Designing a minibinder against methylated-DNA--[protein]-cysteine S-methyltransferase

The target, a DNA repair protein, has this sequence: MSTNPDFFDRVYQVVEAIPHGRVTTYGHIARHLGLASSARTVGWALGSAGASHLPCHRVVNRFGALTGRMKFRTPFAMEESLRSEGVTFLDDGTVDLSLHLWDPGEPDG

The starting binder, 71 residues long, has this one: SEPLMRKYFKVIRKLEKEVAKSESKKKIKKVFQLIRNFYTYVDDEDEPYTDEQLRAAFRKLLRDAKKILNQ

This is the structural model for those sequences.
């Protein structure tokens, strides 16, 4: 039974705002929302049915790794979506955060 | 440590490319599930892991993936 609908809605609002061609991390979302410092709780909200229409493919871990792959229809879909948006990857398969990181607490410029 | 993690990410990327060549969609999904579990394990900010623990988890990932690919 869910007891924290305001929390899930706040996570969803941040994810909905992630710009095309950019990514953010579970940790950046958690810190932006003032959570008790666990990126895991953000991952939990994004795994629920309420997140199904959101650009969850734009949320990666602190290394830029696509830990959310298995939530999509194929193991390749998340990467394909990001590449179609112009997101580039390092040779270790992680997103180049130096180019693509969007911090929800920072203005665009 | 982050340098050790980045070393393992490169190996995992090679594994991802190799498993993508598999004719079995079931094997592909199983191996990617193992990779996801490894990332979830090492990205736990509440319980940071030593390099020794990281090496053990990575060896387990590679052993389990090899078993699936050889089935």
């Amino acid at each position: 039974m869910s007891t924290n609908p305001d929390f899930f809605d706040r996570v969803y609002q941040v994810v909905e705002a992630i710009p095309h061609g950019r990514v953010t991390t579970y940790g950046h979302i958690a810190r932006h929302l003032g959570l008790a410092s666990s990126a895991r709780t953000v991952g939990w909200a994004l795994g629920s049915a309420g997140a199904s229409h959101l650009p969850c493919h734009r949320v990666v871990n602190r290394f830029g790794a696509l830990t959310g792959r298995m939530k999509f229809r194929t193991p390749f879909a998340m990467e394909e979506s990001l590449r179609s948006e112009g997101v580039t990857f390092l040779d270790d398969g992680t997103v180049d955060l130096s180019l693509h990181l969007w911090d929800p607490g920072e203005p665009d410029g | 440590s982050e340098p050790l993690m980045r070393k393992y990410f490169k190996v995992i990327r090679k594994l991802e490319k190799e498993v993508a060549k598999s004719e079995s969609k079931k094997k592909i999904k199983k191996v990617f599930q193992l990779i996801r579990n490894f990332y979830t394990y090492v990205d736990d900010e509440d319980e940071p892991y030593t390099d020794e623990q990281l090496r053990a988890a990575f060896r387990k990932l590679l052993r389990d993936a090899k078993k699936i690919l050889n089935q």

The site on the target combines hydrophobic side chains (Phe63, Met70, Pro75, Phe76) with basic ones (Arg40, Arg62, Arg69) and acidic ones (Glu79, Asp91, Asp92). The binder's first helix lies across target Phe63 and Asp92, its second runs from target Phe76 to Arg62, and the following loop reaches target Arg40.

All structures and binding effects here are computed predictions, with nothing measured. Each mutant is built on and compared with the best design so far, called the parent sequence, and every substitution is in the binder.

1. What happens on changing aspartate 43 to glutamate, at the end of the second helix? Result: Predicted binding is weaker. Asp43 rests against target Asn61 and forms a salt bridge with target Arg62. Glu43 keeps the first contact but loses the bridge, which suggests that the same charge on a longer side chain is poorly placed. The parent sequence stays.

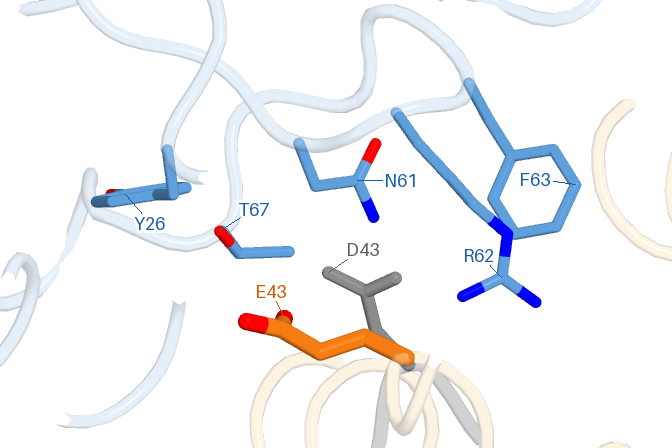
Aspartate 43 to glutamate, with the old side chain gray, the new one orange and target residues, including Asn61 and Arg62, blue. Dashes in these pictures mark polar contacts in a single prediction; the text goes by what most predictions agree on, which may be fewer bonds.

2. What about aspartate 43 to glycine, which removes the side chain? Result: This mutant underperforms in silico. Gly43 only grazes target Asn61, Arg62 and Phe63, and the likely cost is the Arg62 salt bridge, which nothing replaces. The substitution is set aside.

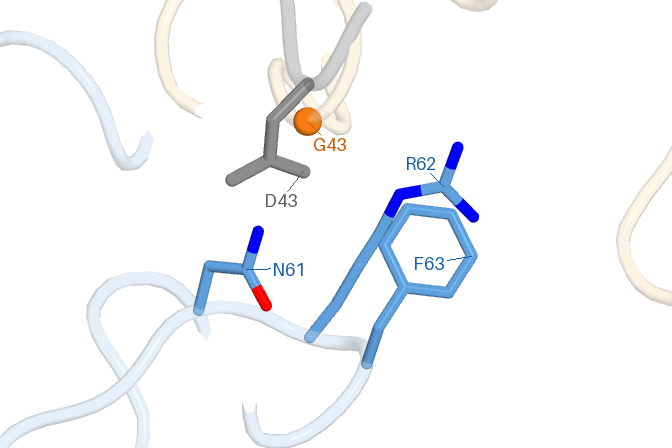
Aspartate 43 to glycine, beside target Asn61, Arg62 and Phe63.

3. Does leucine 54 to asparagine, in the third helix, make a difference? Result: The substitution is expected to help. Neither residue makes steady contact with the target, and elsewhere binder Phe9 loses its contact with target Thr94, so the contacts do not explain the gain. Asn54 joins the parent sequence.

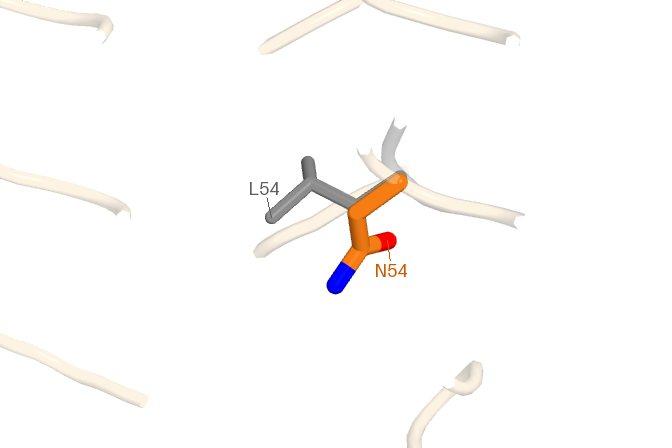
Leucine 54 to asparagine, with no target residue near enough to be drawn.

4. With Asn54 in place, how does aspartate 43 to glycine fare? Result: Predicted binding is now much stronger, and Gly43 is carried forward. The side chain's packing and salt bridge with target Arg62 give way to a backbone hydrogen bond to that residue, while binder Tyr39 gains a backbone hydrogen bond to target Asn61. Glycine may let the end of the helix settle closer to this target loop. Why that happens only alongside Asn54 is unclear, but it shows that a substitution's predicted effect can depend on the rest of the sequence.

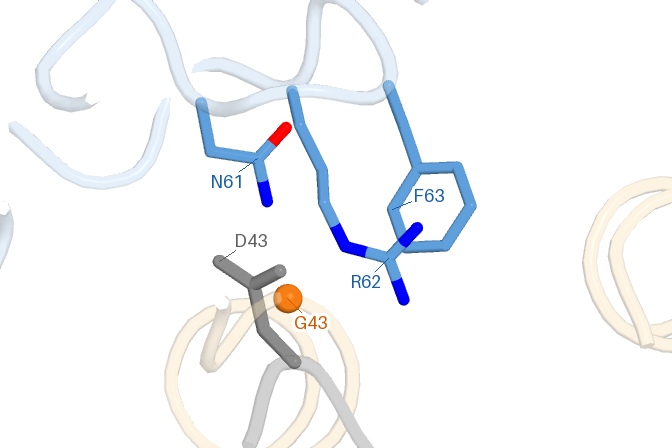
Aspartate 43 to glycine, shown with target Asn61, Arg62 and Phe63.

5. In the first helix, what follows from arginine 6 to proline? Result: The mutant is predicted to bind far worse and is dropped. Arg6 lies against target Phe63, hydrogen bonds to its backbone and to target Thr94, and forms a salt bridge with target Asp92. Pro6 merely brushes Asp92. Proline also lacks the backbone NH that helices rely on, so both lost contacts and a disturbed helix may contribute.

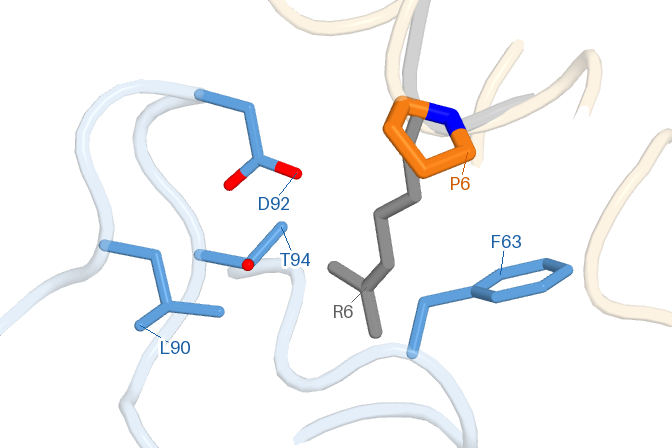
Arginine 6 to proline, near target Phe63, Asp92 and Thr94.

6. What comes of pairing glutamate 16 to tyrosine, in the first helix, with glutamine 33 to histidine, in the second? Result: The pair is expected to hurt considerably, and neither is kept. Tyr16 trades a salt bridge with target Arg69 for a hydrogen bond and lies against target Arg69 and Phe76. His33 rests on target Met70, which Gln33 hardly reaches. Meanwhile, binder Ile28 loses contact with Phe76, and binder Arg36 loses its hydrogen bond to the backbone of target Thr67. The new rings may displace their neighbours, though neither can be blamed alone.

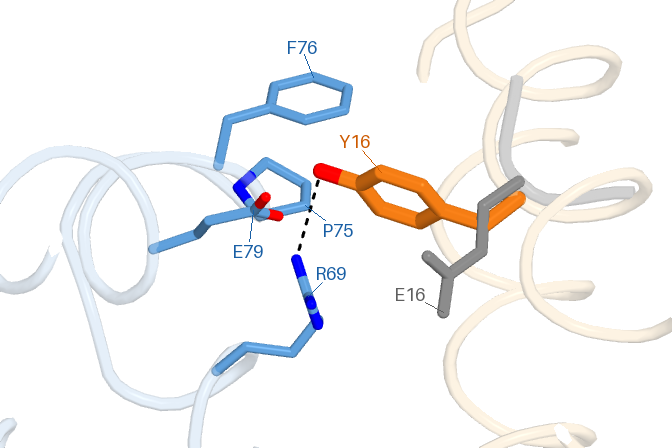
Glutamate 16 to tyrosine, facing target Arg69, Phe76 and Glu79.

7. How does the second helix respond to phenylalanine 32 to glutamate? Result: This design is expected to be a much weaker binder, so Phe32 stays. The ring sits against target Arg69, Pro75 and Phe76. Glu32 still touches Pro75 and gains a salt bridge with Arg69, but both it and binder Ile28 lose Phe76. The ion pair apparently cannot repay the cost of placing a charge in a largely hydrophobic patch.

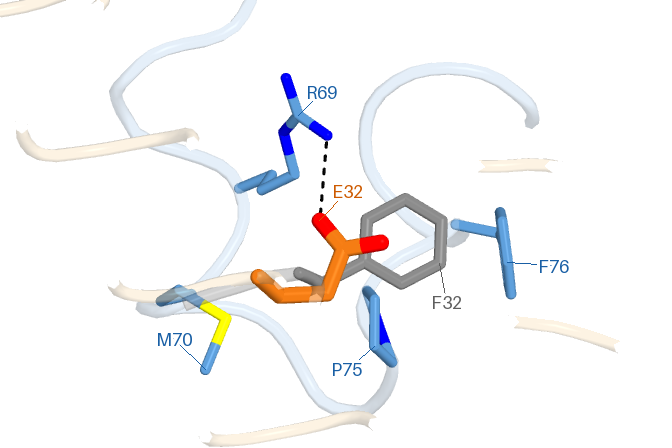
Phenylalanine 32 to glutamate, among target Arg69, Met70, Pro75 and Phe76.

8. What if methionine 5 to leucine, in the first helix, comes with arginine 36 to threonine, in the second? Result: The mutant outperforms the parent sequence in silico and replaces it. Leu5 covers target Phe63, as Met5 does. Thr36 keeps the contacts with target Thr67 and Met70 without arginine's hydrogen bond to the Thr67 backbone, and binder Lys29 and Gln33 now meet target Pro75 and Met70, respectively. The second helix may be sitting more snugly, but the credit cannot be divided between the substitutions.

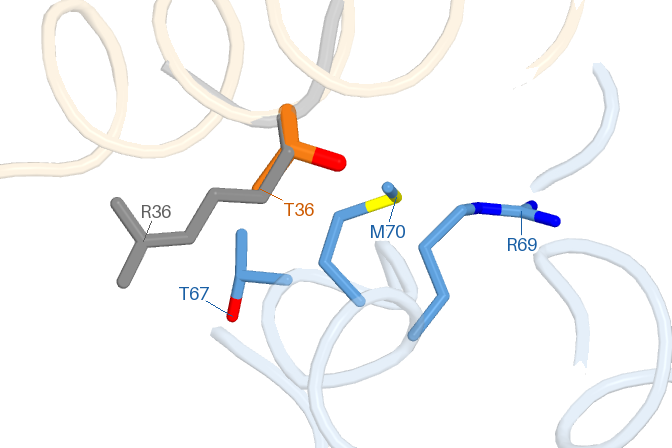
Arginine 36 to threonine, beside target Thr67, Arg69 and Met70.

9. Back at the end of the second helix, what does glycine 43 to lysine do? Result: It is expected to hurt, and Gly43 remains. Lys43 leans on target Asn61, but the backbone hydrogen bonds from binder residues 42 and 43 to target Arg62 disappear. Every unfavourable substitution at this position gives up a polar link to Arg62 without replacing it, which suggests that the link matters.

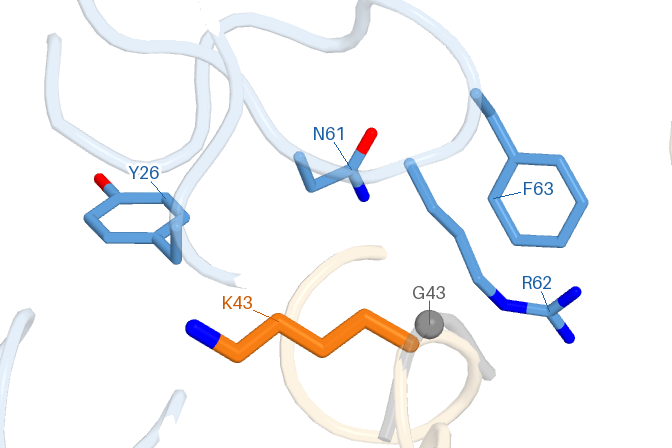
Glycine 43 to lysine, near target Tyr26, Asn61, Arg62 and Phe63.

10. At the start of the first helix, what is the effect of glutamate 2 to isoleucine? Result: Predicted binding is about the same, and the parent sequence stands. Glu2 lies against target Phe63, whereas Ile2 scarcely reaches it. Elsewhere, binder Asp46 gains a salt bridge with target Arg40. A more hydrophobic residue seems to bring no net benefit here.

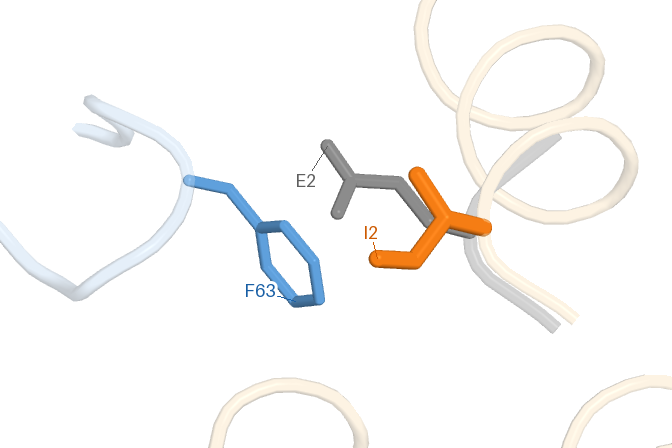
Glutamate 2 to isoleucine, next to target Phe63.

11. In the loop after the second helix, how does glutamate 45 to aspartate compare? Result: The two perform about equally in silico, so Glu45 stays. Glu45 forms a salt bridge with target Arg31 and touches target Arg62, while the shorter Asp45 bridges to Arg62 instead. One arginine partner appears to serve as well as the other.

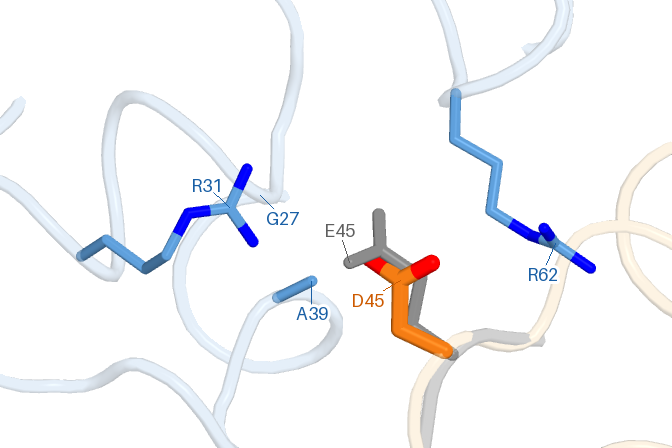
Glutamate 45 to aspartate, with target Arg31 and Arg62.

12. What about lysine 29 to leucine together with tyrosine 39 to glutamine, both in the second helix? Result: The pair is expected to make little difference and is not adopted. Leu29 keeps lysine's contact with target Pro75. Gln39 preserves the backbone hydrogen bond to target Asn61 and the contact with target Ala65, adding a hydrogen bond to target Arg69. Binder Glu16, however, comes near the like charge of target Glu79, which may offset any gain.

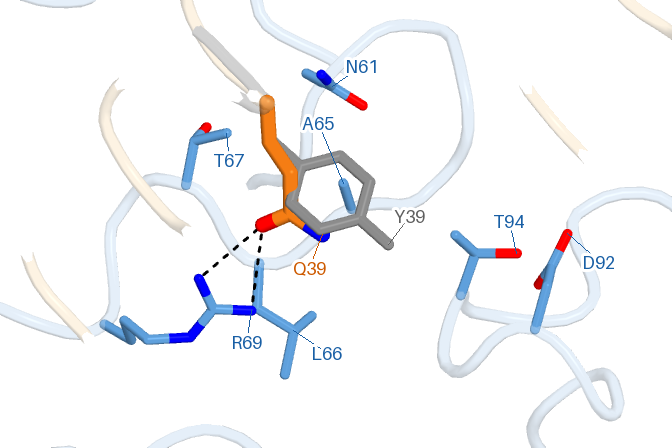
Tyrosine 39 to glutamine, among target Asn61, Ala65, Thr67 and Arg69.

13. How does arginine 6 to lysine play out in the first helix? Result: The mutant is predicted to bind about as well as the parent sequence, which keeps Arg6. Lys6 holds the salt bridge with target Asp92 but gives up arginine's contacts with target Phe63 and Thr94. Set beside the proline mutant, this suggests that the charge pair, an intact helix or both matter more than those extra contacts.

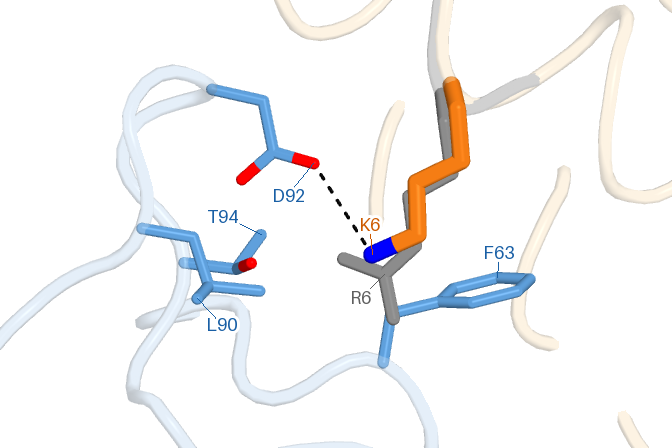
Arginine 6 to lysine, near target Phe63, Asp92 and Thr94.

14. Does isoleucine 28 to leucine, early in the second helix, change anything? Result: Predicted binding is essentially unchanged, and Ile28 remains. Leu28 keeps the contact with target Phe76 and adds target Pro75, which binder Lys29 no longer touches. Either branched hydrophobic side chain seems to fit.

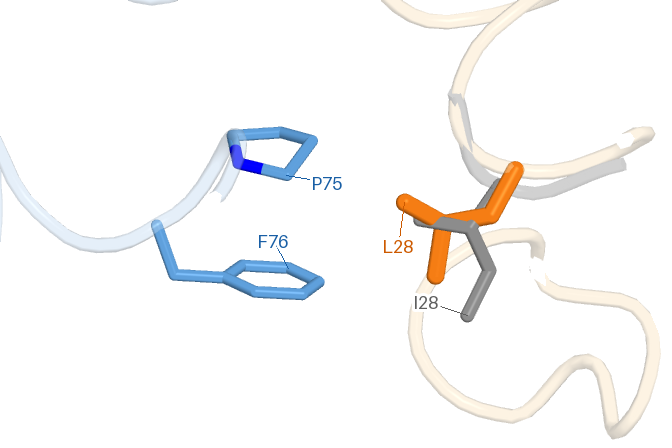
Isoleucine 28 to leucine, beside target Pro75 and Phe76.

15. One turn further along, what does phenylalanine 32 to isoleucine bring? Result: This design is expected to be a comparable binder and is not carried forward. Ile32 still meets target Arg69 and Pro75, exchanging target Phe76 for Met70. Neither an aromatic ring nor direct contact with Phe76 therefore seems essential at this position.

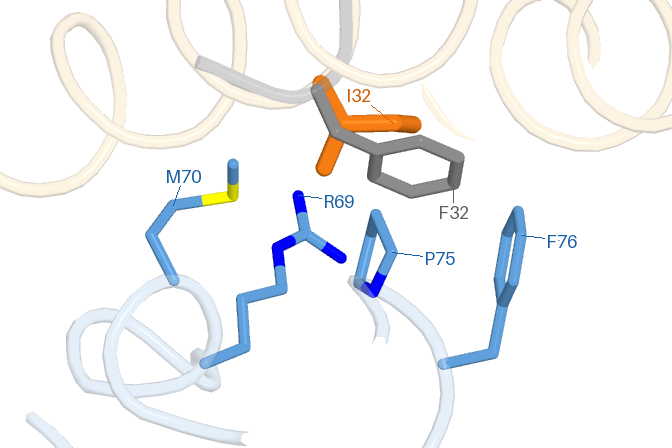
Phenylalanine 32 to isoleucine, facing target Arg69, Met70, Pro75 and Phe76.

16. And phenylalanine 32 to histidine? Result: It roughly matches the parent sequence in silico, so Phe32 is retained. His32 keeps the contacts with target Arg69, Pro75 and Phe76 and adds a hydrogen bond to Arg69. Some polarity appears acceptable, which points to the negative charge as glutamate's likely problem here.

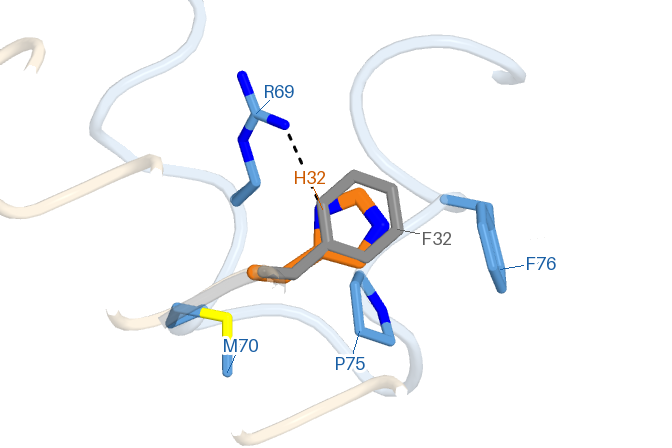
Phenylalanine 32 to histidine, with target Arg69, Met70, Pro75 and Phe76.

17. In the binder's loop, what comes of aspartate 46 to glutamate? Result: Predicted binding holds about steady, and Asp46 stays. Asp46 hydrogen bonds to target Ser38. Glu46 does too, and it also rests against Ser38, bonds to its backbone and forms a salt bridge with target Arg40. These additions may count for little because water competes for polar groups at the edge of an interface.

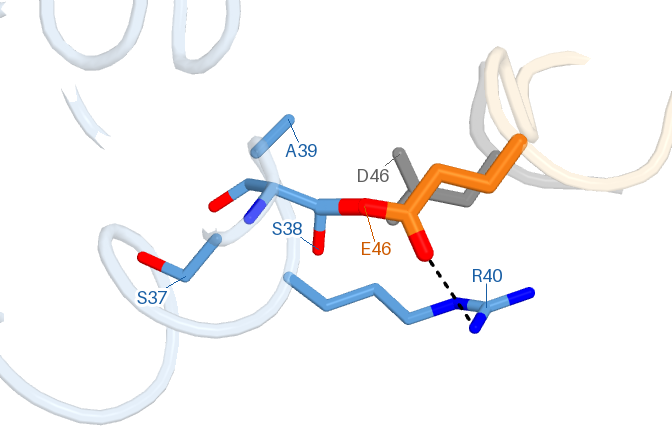
Aspartate 46 to glutamate, near target Ser38 and Arg40.

The best design overall carries methionine 5 to leucine, arginine 36 to threonine, aspartate 43 to glycine and leucine 54 to asparagine. It is predicted to bind far better than the starting binder, and its interface is modelled with confidence.

Its sequence is: SEPLLRKYFKVIRKLEKEVAKSESKKKIKKVFQLITNFYTYVGDEDEPYTDEQNRAAFRKLLRDAKKILNQ

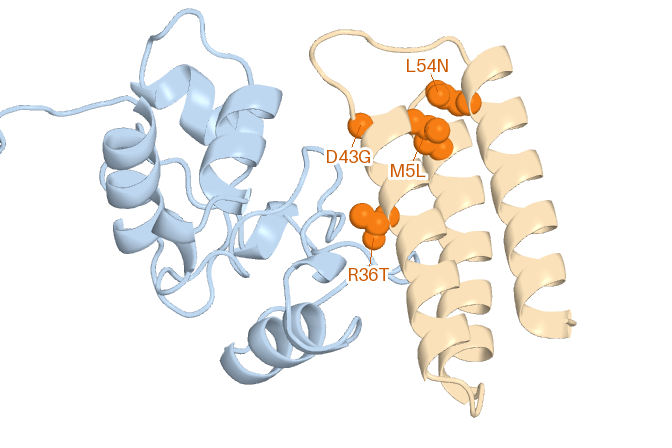
The whole final complex, with the target pale blue, the binder pale orange and the side chains that differ from the start as orange spheres.

What, then, does this target want from a binder? On the first helix, the predictions favor a positive side chain at position 6, arginine or lysine, paired with target Asp92. In the best model, binder Leu5 and Phe9 cover target Phe63, while binder Lys10 and Arg13 pair with target Asp91 and Glu79, although positions 9, 10 and 13 are untested.

On the second helix, the predictions favor uncharged, fairly bulky side chains facing target Pro75 and Phe76: isoleucine or leucine at 28, and phenylalanine, isoleucine or histidine at 32. Binder Thr36, against target Thr67 and Met70, is favored in combination with Leu5. The end of this helix does best with a polar link to target Arg62, which the backbone of Gly43 supplies when Asn54 is present. In the following loop, acidic residues at 44 to 46 face target Arg31, Ser38, Arg40 and Arg62, and either acid serves at 45 and 46.

The predictions disfavor proline at binder position 6, glutamate at 32, tyrosine at 16 combined with histidine at 33, and substitutions at 43 that leave it without a polar link to target Arg62.